User: What surface does this minibinder cover on its target, H/ACA ribonucleoprotein complex subunit 2 from Panarthropoda?

Target: MVEEESKAEEMEVDGGGEGKVSYEDRLLYVTPIAKPMASKKLTKKIYKLIKKAKKQKGFLRAGLKDVSTRIRKGDRGIVILAGDAQPIDCMCHLPCVCEELNIPYCYTPSRQDLGFAMGTLRKVMMMQVLPNADYQDLYDKVAEEIAALPVPQ

Starting binder: SSIEYWEELGELMLDFVRYLEKNRGSDDEEYRREVRKFRREFKRLIREMKRHVKNKRALRRYVRLFFEWVLAKFPGSKEIEEMYEDLKEILN

Here is the predicted structure of the unmutated complex.
């Protein structure tokens, strides 16, 4: 029953589980420390970018340890974190590392929606997207919009 | 690069929160002793990071956001309040 609803949503629209949850409703569960937060429009572009990157093997990374390891190895791709994770997970070291290395990063509202963009029903707390010729224009636009977000004071 | 310092701080913060969750409501001598051990470890690491990390503003913000959240989640702990005051002094 739950599996049927999830499959139907994957075929038709971006969304999580049974029924659609609006961006505005997702914001109700976002921790105040999840800054900078992508706007509704930017969030949609980020999910589109993730879906395109998923099609390119090796251009999408998920999980704190995997993302941290790739950054240590020199990857500087866009980092996305979920703002409805527990605050300690939102306050992981990645934002500070990204700021130091000039890696574009921001939060989107929902672990579940991040997972759906990647093609999984599991909640995804953070990920890194690497640039690729197949979506370079979208990647560059998203990176520019993220870089324009206010840095948390 | 100071990546390893940031990773060490994140791990210490996570360990501290896990300890506080597991010992929610405790106020015995063992609890106070363990919180004092965390206090010493935070102070050592923050002093080192103040000397070595480039983005001191990010360090001050990260510590502030973390401890404000901890104090909201685990209210009434004089030891945690004193720890945060110590770290603010170091970072001033």
């Amino acid at each position: 029953m739950v599996e049927e609803e999830s499959k139907a949503e994957e075929m038709e629209v971006d969304g999580g589980g049974e029924g659609k949850v609006s961006y505005e409703d997702r914001l109700l569960y976002v921790t105040p420390i999840a800054k900078p937060m992508a706007s509704k429009k930017l969030t949609k572009k980020i999910y589109k970018l993730i879906k395109k990157a998923k099609k390119q093997k090796g251009f999408l990374r998920a999980g704190l340890k995997d993302v941290s390891t790739r950054i240590r190895k020199g990857d500087r791709g866009i980092v996305i974190l979920a703002g409805d994770a527990q605050p300690i997970d939102c306050m992981c070291h990645l934002p500070c590392v990204c700021e130091e290395l000039n890696i574009p990063y921001c939060y989107t509202p929902s672990r579940q929606d991040l997972g759906f963009a990647m093609g999984t029903l599991r909640k995804v707390m953070m990920m890194q997207v690497l640039p690729n010729a197949d979506y370079q224009d979208l990647y560059d636009k998203v990176a520019e919009e993220i870089a324009a977000l206010p840095v948390p004071q | 690069s100071s990546i390893e310092y940031w990773e060490e701080l994140g791990e210490l913060m996570l360990d501290f929160v896990r300890y506080l969750e597991k010992n929610r409501g405790s106020d015995d001598e063992e609890y106070r002793r363990e919180v004092r051990k965390f206090r010493r470890e935070f102070k050592r690491l923050i002093r080192e990071m103040k000397r070595h990390v480039k983005n001191k503003r990010a360090l001050r913000r990260y510590v502030r956001l973390f401890f404000e959240w901890v104090l909201a989640k685990f209210p009434g702990s004089k030891e945690i309040e004193e720890m945060y005051e110590d770290l603010k002094e170091i970072l001033n």

Reply: It covers a mostly helical surface. The target offers a nonpolar patch around Ile88, Met91, Cys92 and Cys96, with His93 alongside and charged Arg72, Glu99 and Glu100 nearby. The 92-residue binder meets it mainly through helices 1 and 3. Every structure and effect on binding here is a computational judgment, drawn from a model's assessment of the predicted interface rather than from measurement.

User: Take the best design so far as the reference for each variant. What does mutating binder Glu7 to Thr do?

Reply: Glu7, in helix 1, forms a salt bridge with target Arg72 and rests against target His93. The mutation is expected to reduce affinity, so the starting design remains the reference. Threonine keeps the His93 contact without the bridge, and its short, branched side chain may suit this helical site poorly.

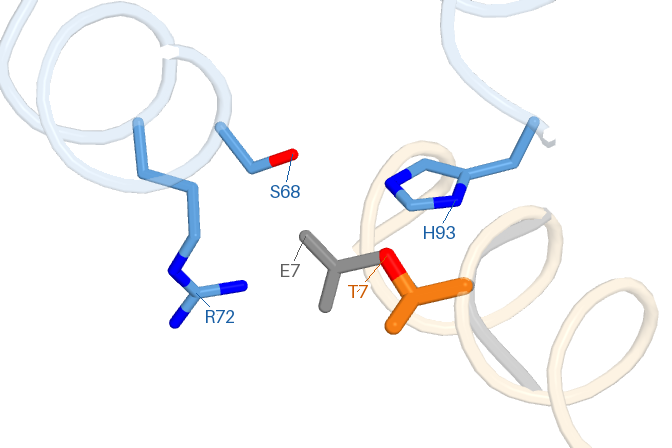
Binder Glu7 to Thr beside target Ser68, Arg72 and His93, with the old side chain gray, the new one orange and target residues blue. Throughout, dashed lines are the polar contacts of just the one model drawn; a bond that most other predictions lack is treated as absent in the text.

User: What about Glu7 to Lys, Arg61 to Glu and Leu65 to Phe together?

Reply: Besides Glu7, this alters helix 3, where Arg61 pairs with target Glu99 and contacts target Pro152 and Gln153, and Leu65 touches target Ile33. Affinity is expected to fall sharply, and none is kept. Lys7 lies near the target's similarly charged Arg72, Glu61 only grazes Gln153, and Phe65 still meets Ile33. Binder Arg57 takes up a bridge to Glu99. The charge reversals are plausible causes, though their effects are not separated.

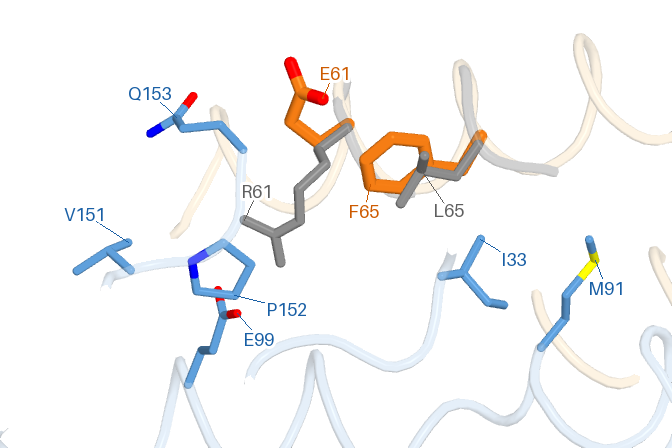
Binder Arg61 to Glu and Leu65 to Phe, with target Ile33, Glu99, Pro152 and Gln153.

User: And Leu65 to Asp alone?

Reply: This replaces the leucine lying against target Ile33. It is expected to enhance affinity, so Asp65 enters the reference. Aspartate touches the same residue, leaving the gain unexplained by the contacts.

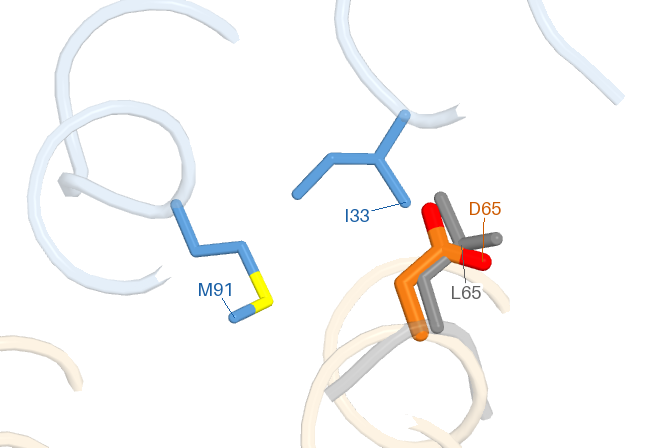
Binder Leu65 to Asp near target Ile33 and Met91.

User: How does Arg64 to Tyr fare?

Reply: Arg64, in helix 3, hydrogen bonds to the backbone of target Gln153. Reduced affinity is expected, and arginine stays. Tyrosine finds no lasting contact with the target, although binder Ile3 gains one with target Arg72. A rigid ring may fit here less well than a flexible, positive side chain.

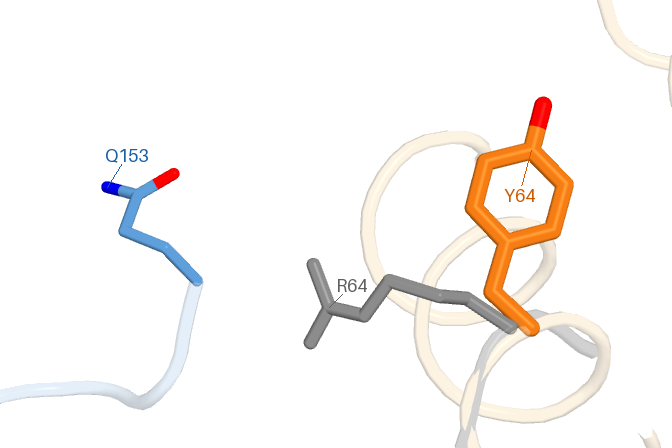
Binder Arg64 to Tyr beside target Gln153.

User: What happens with Glu7 to Arg?

Reply: In the reference, Glu7 still pairs with target Arg72 and touches target His93. Expected affinity is about unchanged, so the reference stands. Arginine loses the salt bridge but stays against His93. This suggests the bridge is dispensable, and that threonine's drawback lies in its length or shape.

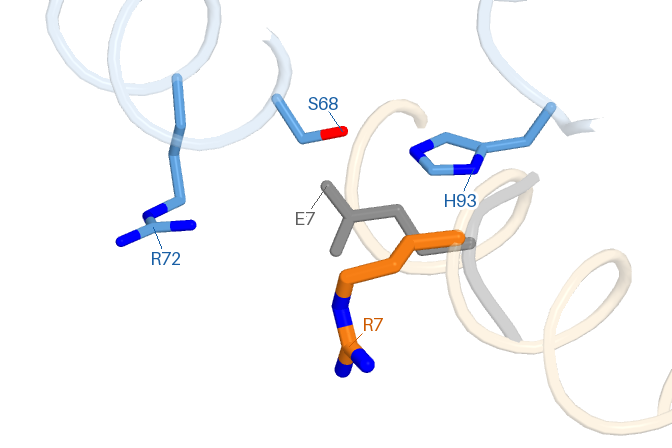
Binder Glu7 to Arg with target Ser68, Arg72 and His93.

User: And Tyr62 to Glu?

Reply: Tyr62, in helix 3, hydrogen bonds to the target backbone at Met91, Cys92 and His93, and nestles against Met91, Cys92 and Cys96. The mutation is expected to reduce affinity greatly and is dropped. Glutamate holds no stable contact, the binder shifts, and its Phe66 and Trp69 come away from target Ile88. A carboxylate probably cannot satisfy a site made of nonpolar side chains and backbone carbonyls.

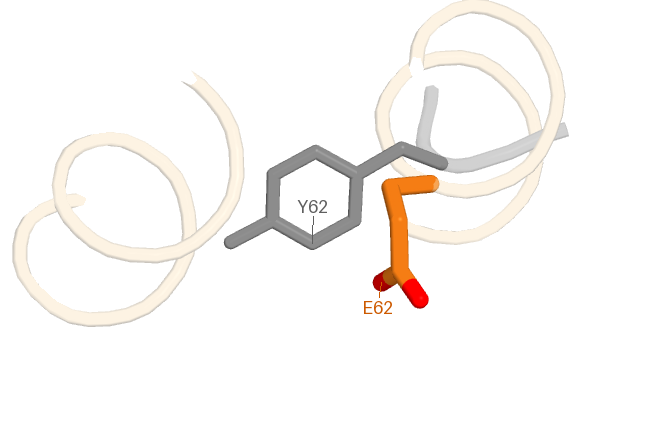
Binder Tyr62 to Glu, with the old binder laid onto the new pose and no target residue close enough to draw.

User: What does Gly10 to Tyr do?

Reply: Gly10, in helix 1, has no consistent contact with the target. Here the prediction is enhanced affinity, and Tyr10 is carried forward. Its ring lies against target Leu64, Ile88, Met91 and Cys92, and it hydrogen bonds to the Ile88 backbone. Binder Leu14 also meets Ile88, while binder Tyr62 loses its bond to target His93. The ring likely fills nonpolar space that glycine leaves empty.

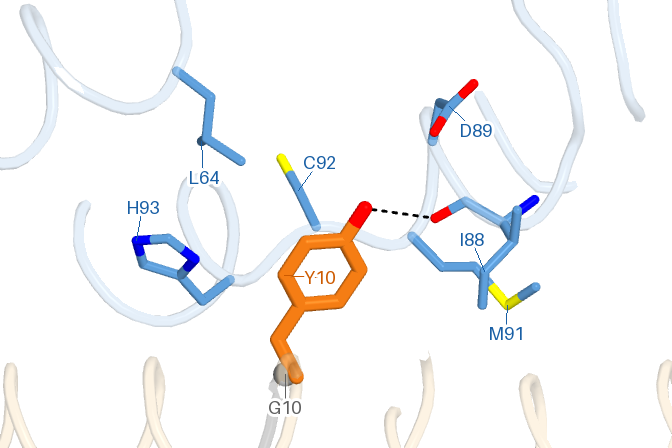
Binder Gly10 to Tyr among target Leu64, Ile88, Met91 and Cys92.

User: Suppose Glu7 to Asp, Val53 to His and Arg57 to Gln come together?

Reply: Glu7 contacts target Arg72 and His93, loop residue Val53 brushes target Glu100, and Arg57 in helix 3 grazes target Gln153. This variant is expected to reduce affinity markedly, so it is set aside. Asp7 keeps the salt bridge, and the new residues hydrogen bond to His93, Glu100 and Gln153 respectively. However, binder Tyr10 loses target Ile88, and binder Tyr62 loses its bond to target Cys92. Those losses may outweigh the new bonds, but no single mutation can be blamed.

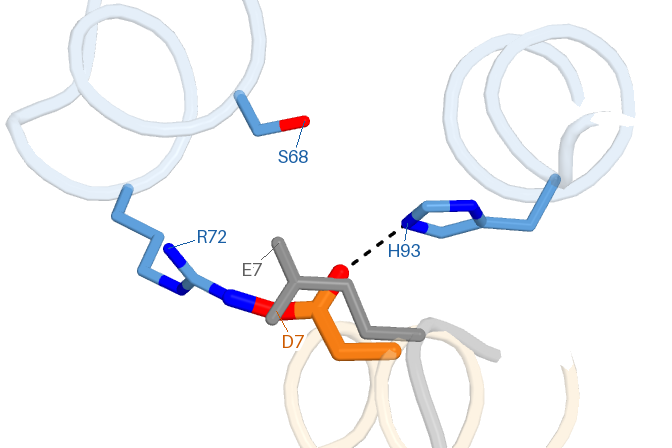
Binder Glu7 to Asp beside target Ser68, Arg72 and His93.

User: How about Trp6 to Tyr, Tyr62 to Arg and Met83 to Ala?

Reply: Trp6, in helix 1, touches target Cys96 and Val97 and hydrogen bonds to target Glu100. Tyr62 engages target Met91, Cys92 and Cys96, while Met83 in helix 4 has no regular target partner. Together the mutations are expected to enhance affinity, and all three join the reference. Tyr6 gives up the Glu100 bond but adds target His93. Arg62 preserves the backbone bonds to Met91 and Cys92, and Ala83 stays off the interface. Binder Met13 now reaches target Ile88. Arginine, like tyrosine and unlike glutamate, donates hydrogen bonds, which may explain its fit, though the credit belongs to the set.

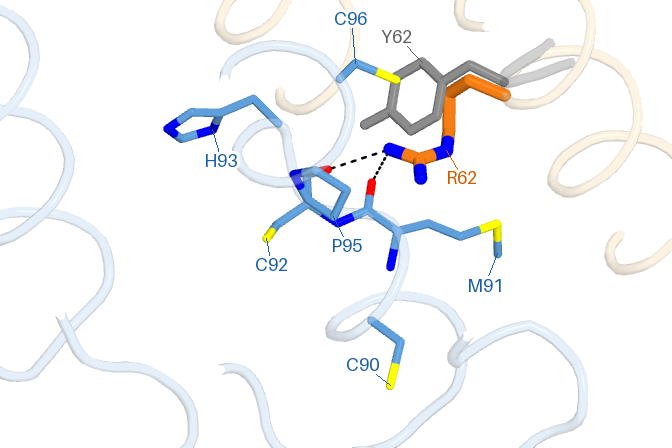
Binder Tyr62 to Arg with target Met91, Cys92, His93 and Cys96.

User: What follows from Lys54 to Phe?

Reply: Lys54 sits in the loop before helix 3, where its backbone hydrogen bonds to target Glu100. A large reduction in affinity is expected, and lysine is retained. The variant cannot be placed on the target with confidence, so its contacts are unknown. Phenylalanine might disturb the loop, but that is conjecture.

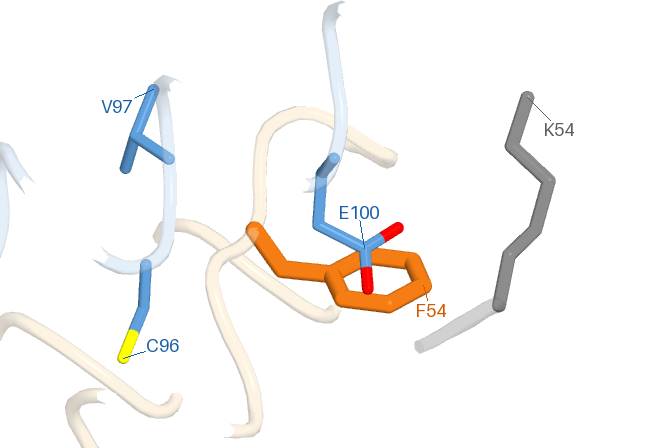
Binder Lys54 to Phe, laid onto the earlier design's pose, near target Cys96, Val97 and Glu100.

User: And Trp69 to Tyr?

Reply: Trp69, in helix 3, covers target Pro87, Ile88 and Met91. The mutation is expected to leave affinity much the same, and tryptophan stays. Tyrosine keeps Pro87 and Met91 but loses Ile88, so a smaller aromatic ring seems sufficient.

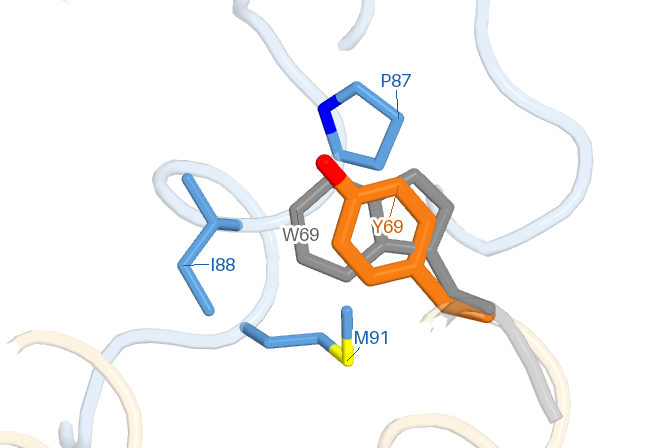
Binder Trp69 to Tyr beside target Pro87, Ile88 and Met91.

User: What about Tyr10 to Phe?

Reply: Tyr10 contacts target Leu64, Ile88, Met91 and Cys92 and bonds to the Ile88 backbone. No real change in affinity is expected, so the reference keeps tyrosine. Phenylalanine touches the same residues without the hydrogen bond, which suggests that the ring supplies most of the benefit.

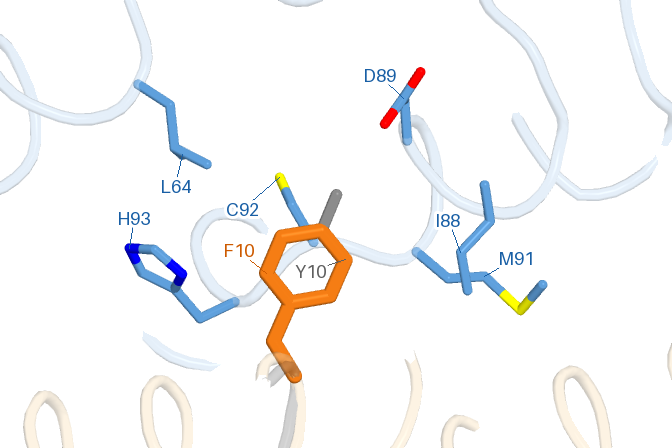
Binder Tyr10 to Phe among target Leu64, Ile88, Met91 and Cys92.

User: How does Val17 to Ile compare?

Reply: Val17, in helix 1, only skims target Ile88. Predicted affinity holds roughly steady, and valine remains. Isoleucine makes equally faint contact, so the position is probably too peripheral for an extra carbon to matter.

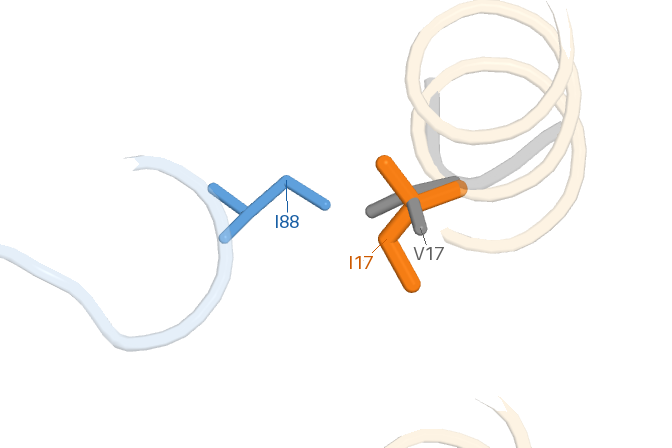
Binder Val17 to Ile near target Ile88.

User: And Val53 to Arg?

Reply: Val53 lightly touches target Glu100 from the loop. This mutation is expected to reduce affinity substantially and is not adopted. Arginine forms no persistent contact, despite the nearby negative charge. The binder moves, its Lys54 and Asn55 lose their backbone bonds to Glu100, and its Tyr10 loses the bond to target Ile88. Valine may help hold the loop in shape, which would also fit the variant containing His53.

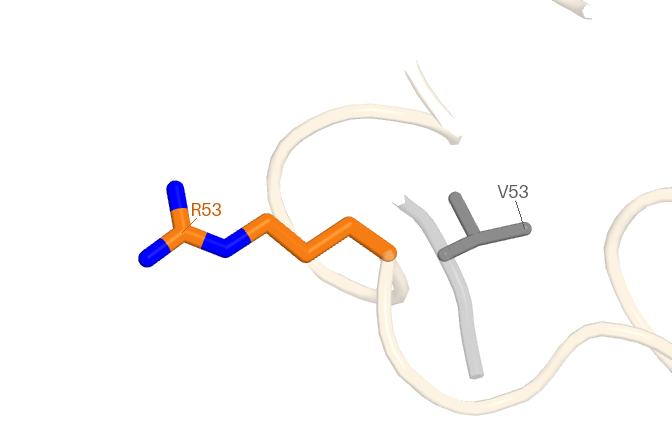
Binder Val53 to Arg, with the old binder laid onto the new pose and no target residue near enough to show.

User: What does Glu7 to Met do?

Reply: It replaces the glutamate that pairs with target Arg72 and leans on target His93. Affinity is expected to stay about level, so Glu7 remains. Methionine lies against both residues without a charge. Taken with arginine and threonine, this suggests that a long side chain matters more here than a salt bridge.

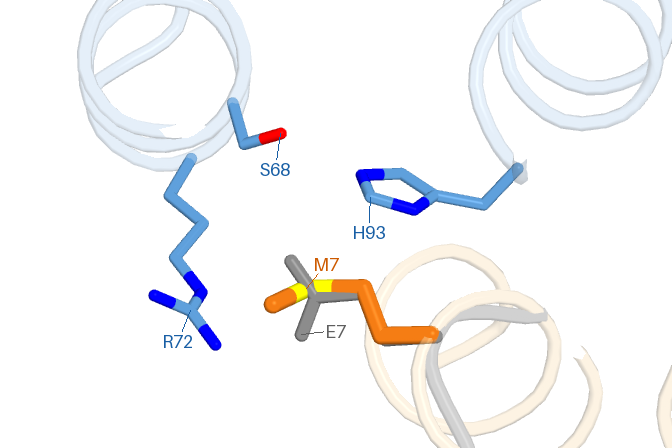
Binder Glu7 to Met with target Ser68, Arg72 and His93.

User: What about Ser2 to Asn, Tyr10 to Leu and Ala58 to Lys together?

Reply: Ser2, in helix 1, touches target Glu100, Tyr10 sits among target Leu64, Ile88, Met91 and Cys92, and Ala58 in helix 3 just reaches target Cys96 and Glu99. A steep drop in affinity is expected, and the reference is unchanged. Asn2 hydrogen bonds to Glu100 and Lys58 forms a salt bridge with Glu99, but Leu10 retains only Cys92, and binder Met13 leaves Ile88. Losing the ring is a likely cause, although this variant does not isolate it.

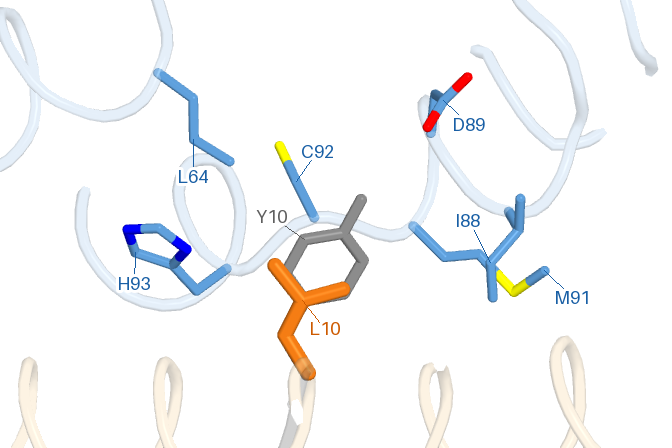
Binder Tyr10 to Leu with target Leu64, Ile88, Met91 and Cys92.

User: And Arg64 to Lys?

Reply: Arg64 hydrogen bonds to the backbone of target Gln153. The swap is expected to have little effect on affinity, and arginine stays. Lysine, like tyrosine at this position, has no settled target contact. The lost bond alone therefore seems not to explain tyrosine's result, and charge or flexibility may count for more.

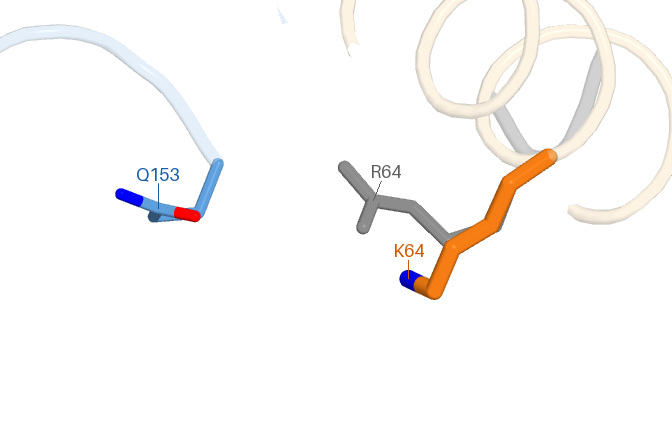
Binder Arg64 to Lys beside target Gln153.

User: Which design comes out best overall?

Reply: It combines Trp6 to Tyr, Gly10 to Tyr, Tyr62 to Arg, Leu65 to Asp and Met83 to Ala. These mutations are expected to enhance affinity greatly over the start, and the interface is modelled with confidence.

Final binder: SSIEYYEELYELMLDFVRYLEKNRGSDDEEYRREVRKFRREFKRLIREMKRHVKNKRALRRRVRDFFEWVLAKFPGSKEIEEAYEDLKEILN

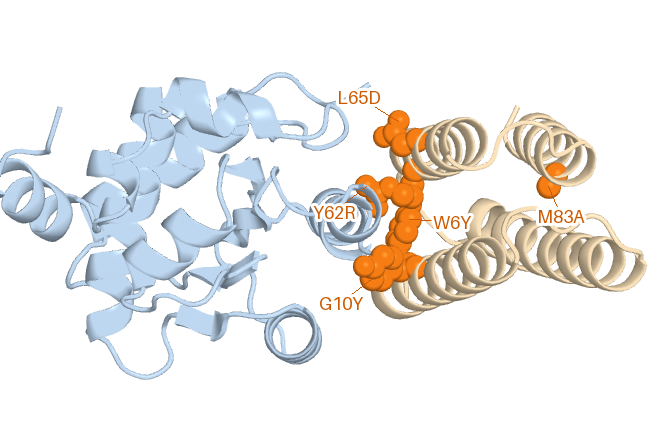
The whole final complex, with the target pale blue, the binder pale orange and side chains that differ from the start as orange spheres.

User: What does this target want from a binder?

Reply: The predictions favor an aromatic ring, tyrosine or phenylalanine, at binder position 10, against target Leu64, Ile88, Met91 and Cys92. Binder Met13, Leu14, Phe66 and Trp69 extend the cover over Ile88, and tyrosine is tolerated at 69. At binder position 62 they favor a long hydrogen bond donor, tyrosine or arginine, that reaches the target backbone at Met91 and Cys92.

Around that center, the favored binder has Ile3 and an aromatic residue at 6 against target Val97, a long side chain at 7 against target His93, and Arg61 paired with target Glu99. It carries arginine or lysine at 64 and, for unclear reasons, aspartate at 65. It also keeps Val53 and Lys54 in the loop whose backbone meets target Glu100.

The predictions disfavor threonine at binder position 7, arginine at 53, phenylalanine at 54, glutamate at 62 and tyrosine at 64, as well as combinations that gain polar contacts at the rim while giving up packing on target Ile88.